# Mutating a minibinder against the gamma subunit of sarcosine oxidase

The starting design was a 65-residue minibinder whose β-strands and loops lay against the gamma subunit of sarcosine oxidase from Gammaproteobacteria. Every structure and binding outcome described here came from computation, with no experimental measurement behind it.

Target sequence: MSDLNVMTPAEIAATKAAVMDQVPGPEIQGQSPLHHADLETLAKQGPKAGGVHLREHKLLGHLTLRCNPDNADQLAAVERVLGVGLPLQPLTSVEKGDYSIRWMSPDEWLILVPGLEAFEVESKFRDEMGGHYSLVNSSGGSTVLELSGDNVVELLKKCIPVDLHAAQFPVGKVVSTVFSKSTAIVRRTGEKRFELIIRRSFADYIWLWLQDASREFGLVIEA

Starting binder sequence: SITEFYEFPASEDEREYIIYDDEDDQYYLLLMRRENGKILKFLFPAEKLPDGRFEIDPDDYERLN

Predicted complex (target, then binder):
């Protein structure tokens, strides 16, 4: 496919008529870590009212950026690519449109984009960034759960050792923390709304835990 | 809406996706190719074969940009 914009009509025809020889492999799947839970069916058949609401944001691009926060040219390049600059204050996050950036460490950020935009974002970084940096696409290795509702703070207090009062955990704050017997990246996105980024290897455990822990509040699955 | 996609191995300058649009009840091959700092995007209707491979017609596509 390397010559599509310069191909003759015959070359285009030959390329497009070919049967693709490859079945998608398990390591290259668009299915979320929670595909087996069938959240779409649970959303249709389950309760519509409850104290905790859960939505999976699947099919996102997960990009880990490492660069030098003292390099003004790199910071400017990030802003050109994403339309928003890196959050430089520890444990903060920023959003612009469908893009979001989480400070992970002094030289590391986690960027979420729509999944089908990830390659274009990677390409823009390659064009705009200079110096020493890395950008790793880790899409599919994690998923995003949005938790919300009147009882969401009560639910989260059961499993994370972080003070969730708004004064100590304002909107935009992000922490990596223990989540019961696992870990999660937790971000407050509204007064009663949180984002959990969870690794594929722990998704089943966290899903079962959330179901059990939210039973007293009522769990609503949203598609 | 797009409800699933599969990303295929690709070169540094290419990405291929099989996507499924549940409103169309249709699979597509989305080909993205980086060339001179631009991403060219081509969308081909795709048919899933019994063995899991996909078939396209190279003359039946939409350039998205």
């Amino acid at each position: 496919m390397s010559d599509l914009n310069v191909m003759t009509p015959a070359e285009i025809a030959a390329t497009k008529a070919a049967v693709m020889d490859q079945v998608p492999g398990p390591e290259i799947q668009g299915q979320s870590p929670l595909h087996h839970a069938d959240l779409e069916t649970l959303a249709k058949q389950g309760p519509k009212a409850g104290g905790v609401h859960l939505r999976e944001h699947k099919l996102l691009g997960h990009l880990t950026l490492r660069c030098n926060p003292d390099n003004a040219d790199q910071l400017a390049a990030v802003e050109r690519v994403l339309g928003v600059g890196l959050p430089l204050q520890p444990l903060t996050s920023v959003e612009k449109g469908d893009y979001s950036i989480r400070w992970m460490s002094p030289d590391e950020w986690l960027i979420l984009v729509p999944g089908l935009e990830a390659f274009e974002v990677e390409s823009k970084f390659r064009d705009e960034m200079g110096g020493h940096y890395s950008l790793v696409n880790s899409s599919g290795g994690s998923t995003v759960l949005e938790l919300s509702g009147d009882n969401v703070v009560e639910l989260l207090k059961k499993c994370i050792p972080v003070d969730l009062h708004a004064a100590q955990f304002p909107v935009g704050k992000v922490v990596s923390t223990v989540f019961s017997k696992s870990t999660a990246i937790v971000r407050r996105t509204g007064e009663k709304r949180f984002e959990l980024i969870i690794r594929r290897s722990f998704a089943d455990y966290i899903w079962l835990w959330l179901q059990d822990a939210s039973r007293e509040f009522g769990l609503v699955i949203e598609a | 809406s797009i409800t699933e996609f599969y990303e295929f191995p690709a070169s540094e300058d290419e990405r291929e996706y099989i996507i499924y649009d549940d409103e169309d009840d249709q699979y597509y091959l989305l080909l993205m190719r980086r060339e001179n700092g631009k991403i060219l995007k081509f969308l081909f209707p795709a048919e899933k074969l019994p063995d899991g491979r996909f078939e396209i017609d190279p003359d039946d596509y939409e350039r998205l940009n």

On a helical stretch of the target, Leu116 was covered by binder Phe5, Tyr17, Ile19, Leu30 and Met32, and Phe119 by binder Arg15, Met32, Arg34 and Ile39. Salt bridges bordered this hydrophobic patch: binder Glu12 and Asp13 paired with target Arg126, while binder Arg15, Arg34 and Lys41 paired with target Glu122, Asp127 and Glu120, respectively. Nearer the target's N-terminus, binder Phe8 and Phe54 rested on Pro24, and binder Pro58 on Lys16.

Each mutant was built from and compared with the template, meaning the best design up to that point.

## p.Pro58Phe

Computed binding was about unchanged with p.Pro58Phe. The binder's loop proline had touched target Lys16 and formed a backbone hydrogen bond with it. Phenylalanine spread over target Ala13, Lys16, Ala17 and Ala18 but lost that bond. Other gains and losses, including the loss of binder Phe8's contact with target Pro24, may have cancelled out. The template stayed.

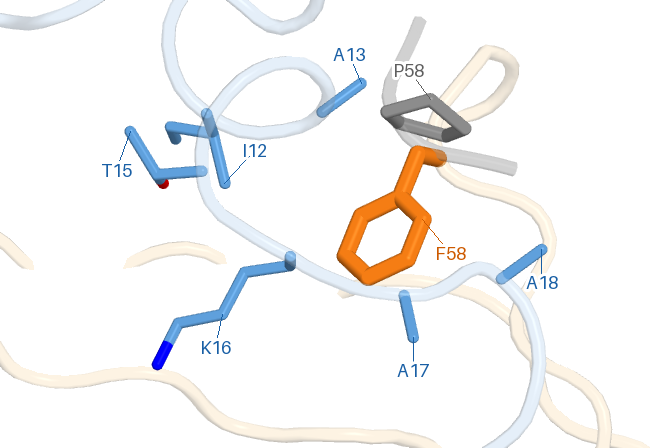
The p.Pro58Phe site near target Ala13, Lys16, Ala17 and Ala18, with the old side chain gray, the new one orange and target residues blue. Throughout, dashed lines are the polar contacts of just the one model drawn; the text counts only contacts that most of the models share.

## p.Leu30Phe

The p.Leu30Phe mutant was predicted to bind about as well as the template and was not kept. Both side chains reached from the binder's third strand to target Leu116, suggesting that the site accepted a larger hydrophobic group without rewarding it.

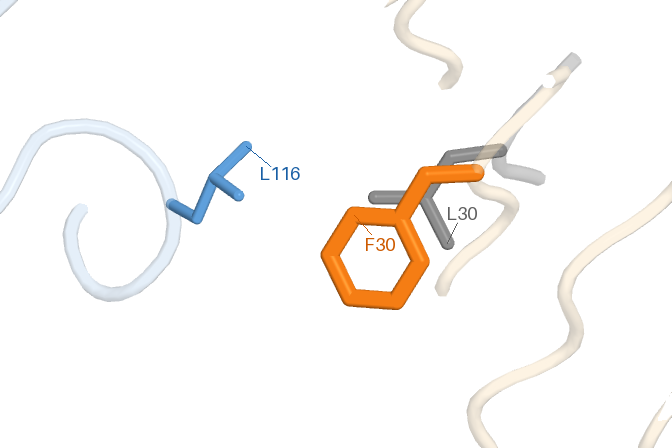
Binder p.Leu30Phe beside target Leu116.

## p.Phe5Tyr + p.Glu7Lys

With p.Phe5Tyr + p.Glu7Lys, computed binding went down sharply, and no reliable pose emerged. Binder Phe5 had sat against target Leu59 and Leu116, where an added hydroxyl might have lacked a partner. Binder Glu7 had only grazed target Ile28, but its charge reversal could also have contributed.

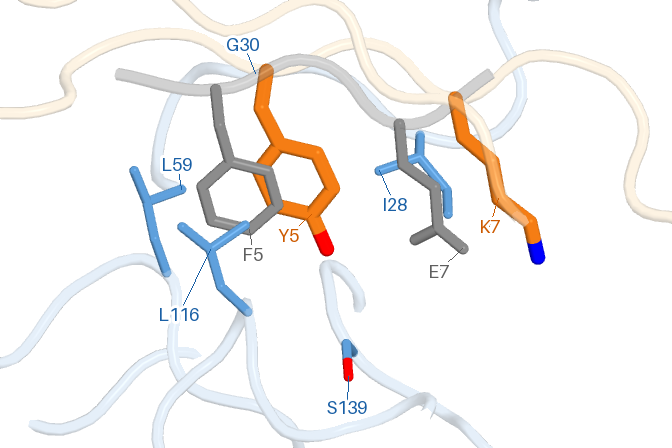
Binder p.Phe5Tyr + p.Glu7Lys with target Ile28, Leu59 and Leu116.

## p.Ile19Tyr + p.Leu49Val + p.Gly52Ile

The combination p.Ile19Tyr + p.Leu49Val + p.Gly52Ile was a poorer predicted binder, with an uncertain placement. Binder Ile19 had touched target Leu116, binder Gly52 had brushed target Pro24, and binder Leu49 had no steady partner. Extra bulk at 19 or 52 may have crowded the interface.

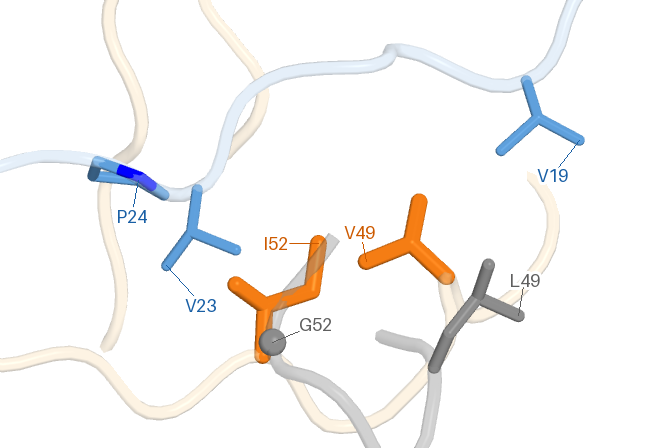
Binder p.Gly52Ile + p.Leu49Val, overlaid on the template's pose, near target Val19, Val23 and Pro24.

## p.Tyr17Glu + p.Phe54Tyr + p.Asp59Glu

The mutant carrying p.Tyr17Glu + p.Phe54Tyr + p.Asp59Glu was expected to be a much weaker binder and could not be placed reliably. Replacing binder Tyr17 put a charge where a ring had covered target Leu116, a plausible cost. The other mutations altered the ring against target Pro24 and lengthened an acid at the fringe of target Lys16.

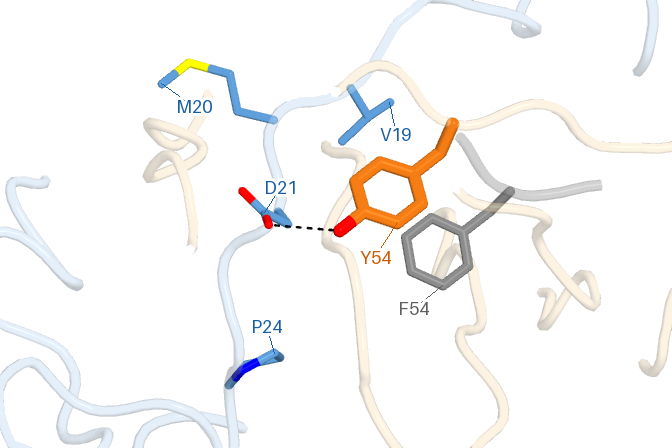
Binder p.Phe54Tyr with target Val19, Met20, Asp21 and Pro24.

## p.Glu12Phe + p.Arg34Leu + p.Pro58Gln

Computed binding fell with p.Glu12Phe + p.Arg34Leu + p.Pro58Gln, and the pose was unresolved. The new side chains could not reproduce the salt bridges from binder Glu12 and Arg34 to target Arg126 and Asp127, or Arg34's hydrogen bond to target Ser123. Those losses could not be separated from the change beside target Lys16.

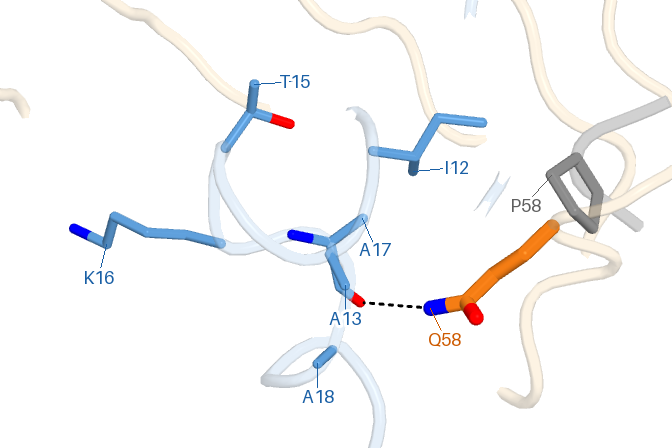
Binder p.Pro58Gln near target Ala13, Lys16 and Ala18.

## p.Phe8Tyr + p.Arg15Asn

The p.Phe8Tyr + p.Arg15Asn mutant was predicted to bind more weakly, without a dependable pose. Binder Arg15 had lain against target Phe119 while pairing with Glu122, and short, neutral asparagine was probably unable to do both. The ring beside target Pro24 gained a hydroxyl, with unknown effect.

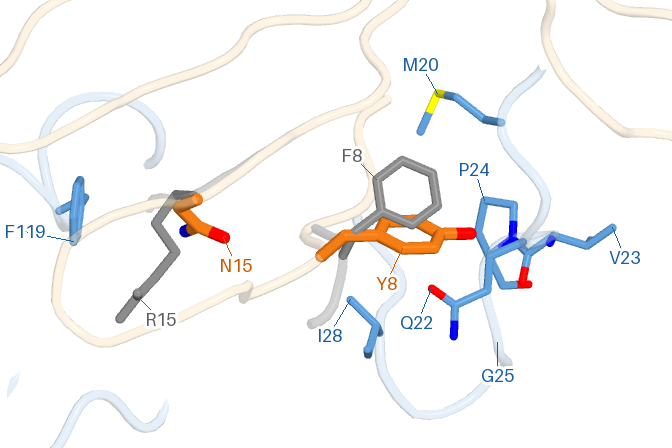
Binder p.Phe8Tyr + p.Arg15Asn, overlaid on the template's pose, with target Gln22, Pro24 and Phe119.

## p.Arg33Met + p.Asp51Leu + p.Pro58Glu

Together, p.Arg33Met + p.Asp51Leu + p.Pro58Glu made a poorer predicted binder whose position was uncertain. Of the replaced residues, only binder Pro58 had made steady contact, with target Lys16. Glutamate might have paired with that lysine, and the contacts did not explain the decline.

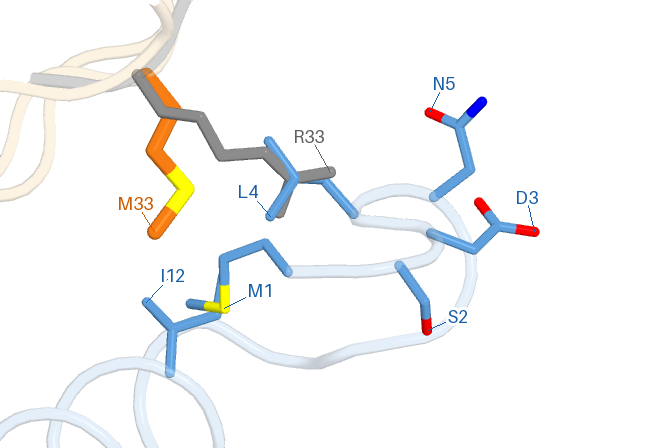
Binder p.Arg33Met near target Met1, Leu4 and Ile12.

## p.Tyr6Ile + p.Glu14Trp + p.Arg34Tyr

A weaker binder was expected from p.Tyr6Ile + p.Glu14Trp + p.Arg34Tyr, which found no settled pose. Binder Tyr6 and Glu14 had only skimmed the target. Binder Arg34 had spanned target Phe119, Ser123 and Arg126 and paired with Asp127, making its replacement the likeliest cause, though an unproven one.

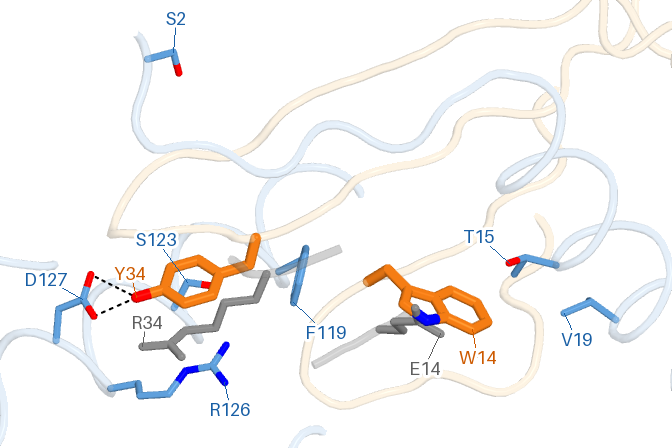
Binder p.Arg34Tyr + p.Glu14Trp with target Phe119, Ser123, Arg126 and Asp127.

## p.Glu7Tyr + p.Leu29Ile + p.Arg33Trp

For p.Glu7Tyr + p.Leu29Ile + p.Arg33Trp, computed binding went down and the placement became unreliable. Binder Glu7 had been at the edge of target Ile28, and the other two residues had no consistent partners. The contacts offered no explanation.

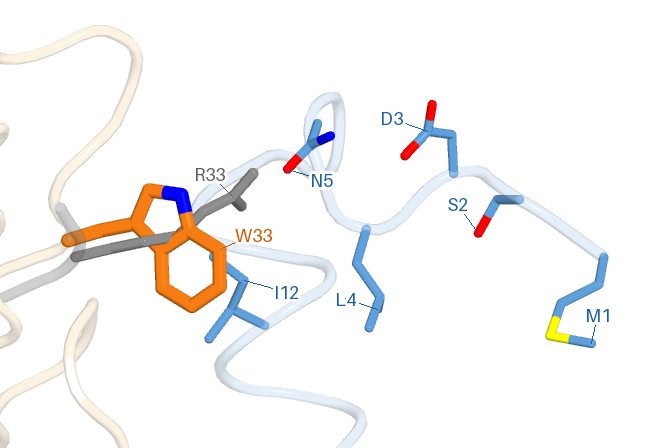
Binder p.Arg33Trp near target Met1, Leu4 and Ile12.

## p.Leu31Tyr + p.Met32Ile

The pair p.Leu31Tyr + p.Met32Ile was predicted to bind more weakly and gave no trustworthy pose. Flexible binder Met32 had reached both target Leu116 and Phe119, which a shorter, branched isoleucine may have failed to do. Binder Leu31 had no steady target contact, but tyrosine there could have disturbed the fold.

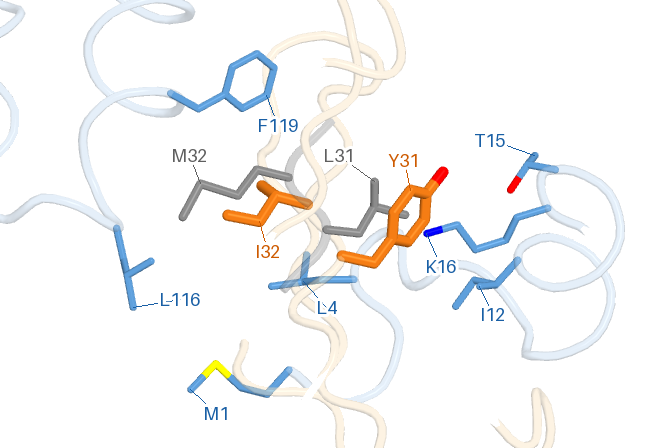
Binder p.Leu31Tyr + p.Met32Ile with target Ile12, Leu116 and Phe119.

## p.Tyr6Leu

The p.Tyr6Leu mutation left computed binding essentially level, so the template stood. Tyrosine had skimmed the target loop from Ile28 to Gln31, whereas leucine settled against Gly30 and Gln31. The binder shifted, however, and its Phe54 and Pro58 lost contact with target Pro24 and Lys16, perhaps offsetting the gain.

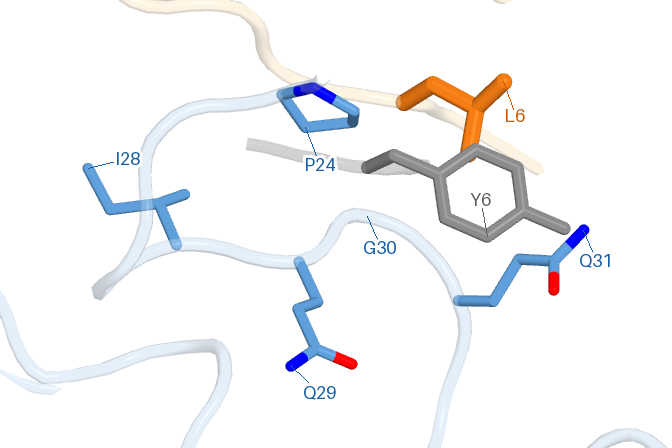
Binder p.Tyr6Leu beside target Ile28, Gln29, Gly30 and Gln31.

## p.Tyr6Met + p.Tyr17Gln + p.Glu35Asp

The p.Tyr6Met + p.Tyr17Gln + p.Glu35Asp mutant was a far poorer predicted binder, with no credible pose. Binder position 6 had tolerated leucine, and Glu35 had no steady partner. Suspicion therefore fell on binder Tyr17, whose ring against target Leu116 had again given way to a polar side chain.

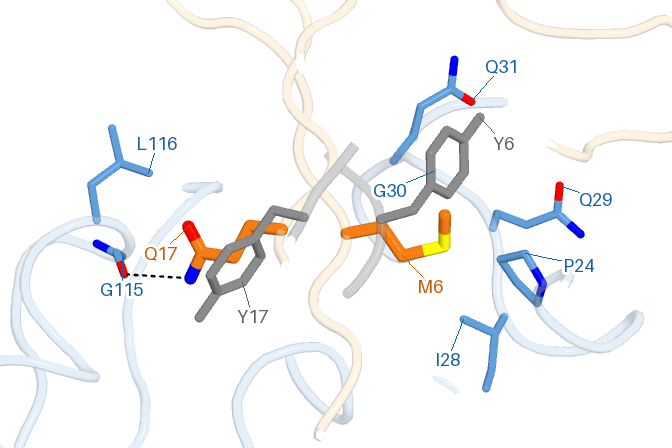
Binder p.Tyr6Met + p.Tyr17Gln with target Gly30, Gln31 and Leu116.

## p.Arg15Ile + p.Pro58Gly

Computed binding dropped steeply with p.Arg15Ile + p.Pro58Gly, leaving the pose undefined. Isoleucine, like asparagine earlier, could not form a salt bridge with target Glu122. Glycine may also have loosened the binder loop that met target Lys16.

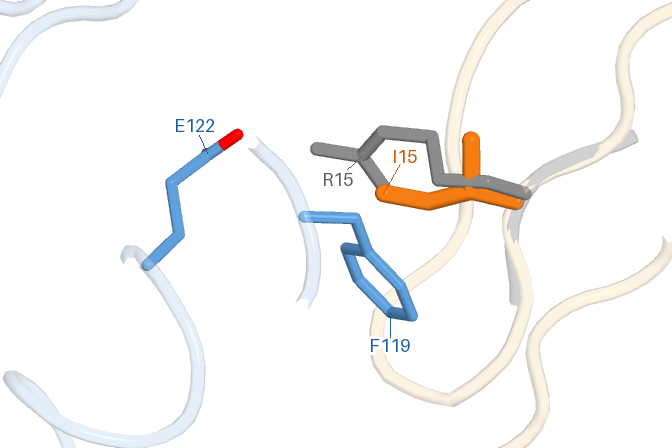
Binder p.Arg15Ile, overlaid on the template's pose, with target Phe119 and Glu122.

## p.Gly37Lys + p.Ile39Val

With p.Gly37Lys + p.Ile39Val, the design was expected to be a much stronger binder, and it became the template. Binder Gly37 had scarcely reached target Asp127. Lysine lay against that acid, a suitable charge match, although no salt bridge was seen. The smaller binder Val39 kept target Phe119 and Glu120 but released Ser123.

The pose shifted too, letting binder Tyr6 hydrogen-bond to target Gln31 and binder Ile18 touch target Met20. This reseating may have supplied part of the gain, which could not be assigned to either mutation alone.

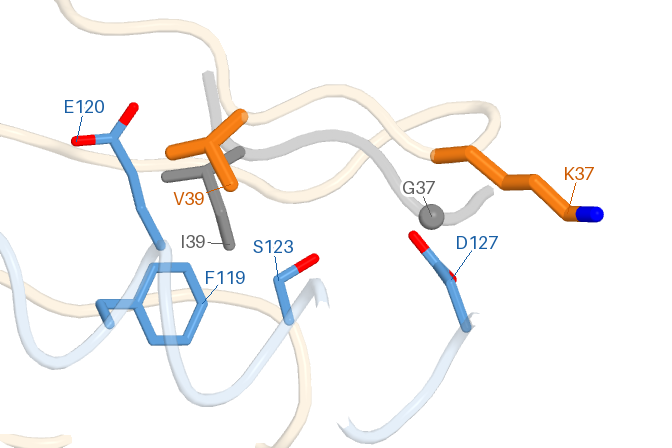
Binder p.Gly37Lys + p.Ile39Val with target Phe119, Glu120, Ser123 and Asp127.

## p.Glu55Leu

The p.Glu55Leu mutant was predicted to bind far more weakly than the new template and was dropped. Glutamate, on the binder's fifth strand, had made no steady target contact, and leucine only brushed target Ala17 and Ala18. So small a contact change did not account for the loss.

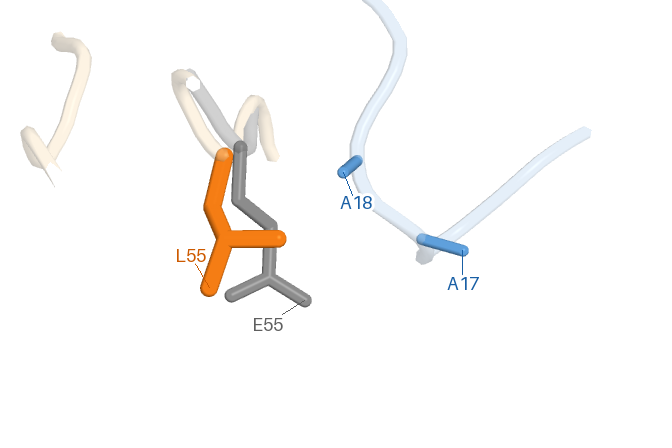
Binder p.Glu55Leu beside target Ala17 and Ala18.

## p.Phe5Met

Computed binding went up with p.Phe5Met, which was carried forward. Methionine kept phenylalanine's contacts with target Leu59, Gly115 and Leu116 and added Gln31, while its backbone hydrogen bond moved from target Gly30 to Gln31. A flexible hydrophobic chain probably fitted this site better than a rigid ring. The gain came even though binder Tyr6 no longer rested on target Gln31 and binder Asp22 approached the like-charged target Glu40.

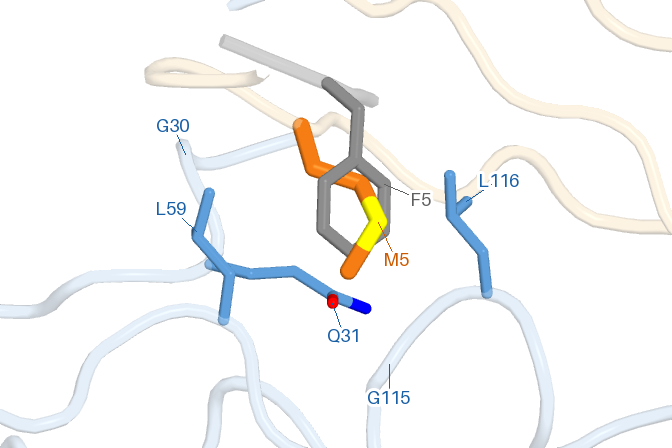
Binder p.Phe5Met with target Gly30, Gln31, Leu59, Gly115 and Leu116.

## p.Phe8Tyr + p.Glu16Lys + p.Pro58Leu

The p.Phe8Tyr + p.Glu16Lys + p.Pro58Leu mutant was a better predicted binder, and all three mutations were kept. Binder Tyr8 retained the ring's contacts with target Met20, Gln22 and Ile28 and added a hydrogen bond to the Gln22 backbone. This hinted that p.Arg15Asn had caused the earlier pair's decline, although the template had since changed.

Binder Pro58 had by now touched only target Ala13. Leucine instead lay along target Thr15 to Ala18, with a backbone hydrogen bond to target Lys16, which also gained a salt bridge from binder Asp59. At binder position 16, lysine gave up glutamate's faint contact with target Met20. Binder Ile56 took over that methionine from Ile18 and Leu29, and binder Leu30 left target Leu116. No mutation's share was isolated.

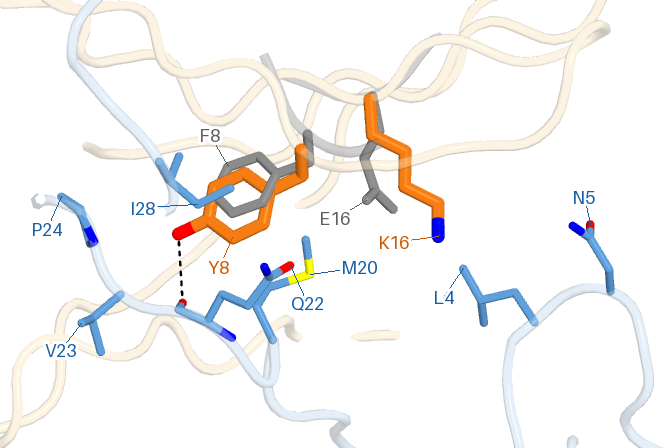
Binder p.Phe8Tyr + p.Glu16Lys with target Met20, Gln22 and Ile28.

## The final design

The best design combined p.Phe5Met + p.Phe8Tyr + p.Glu16Lys + p.Gly37Lys + p.Ile39Val + p.Pro58Leu. It was predicted to bind far more tightly than the starting design, with a confidently modelled interface.

Final binder sequence: SITEMYEYPASEDERKYIIYDDEDDQYYLLLMRRENKKVLKFLFPAEKLPDGRFEIDLDDYERLN

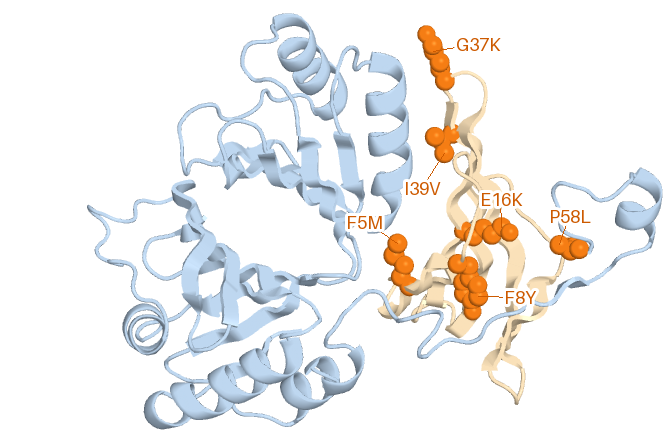
The final complex, with the target pale blue, the binder pale orange and side chains differing from the start as orange spheres.

## What the target wanted from a binder

On the target's helical face, the predictions favored hydrophobic cover with matched charges around it. Binder Met5 covered target Leu59 and Leu116, and binder Met32 and Val39 covered target Phe119. Binder Arg15 and Arg34 both touched that phenylalanine and paired with target acids. Binder Lys37 and Lys41 faced target Asp127 and Glu120, while acids at binder 12 and 13 met target Arg126.

Along the target's N-terminal segment, the predictions favored a design with backbone hydrogen bonds from binder Phe54, Ile56 and Leu58 to target Met20, Ala18 and Lys16. Binder Tyr8 supplied a ring that could also hydrogen-bond, and binder Asp59 an acid for target Lys16.

The predictions disfavored mutants that removed binder Arg15 or Arg34 or put glutamate or glutamine at 17, although each carried other mutations. The one isolated change to avoid was leucine in place of binder Glu55. Extra hydrophobic bulk alone, as with phenylalanine at binder 30 or 58, brought no predicted benefit.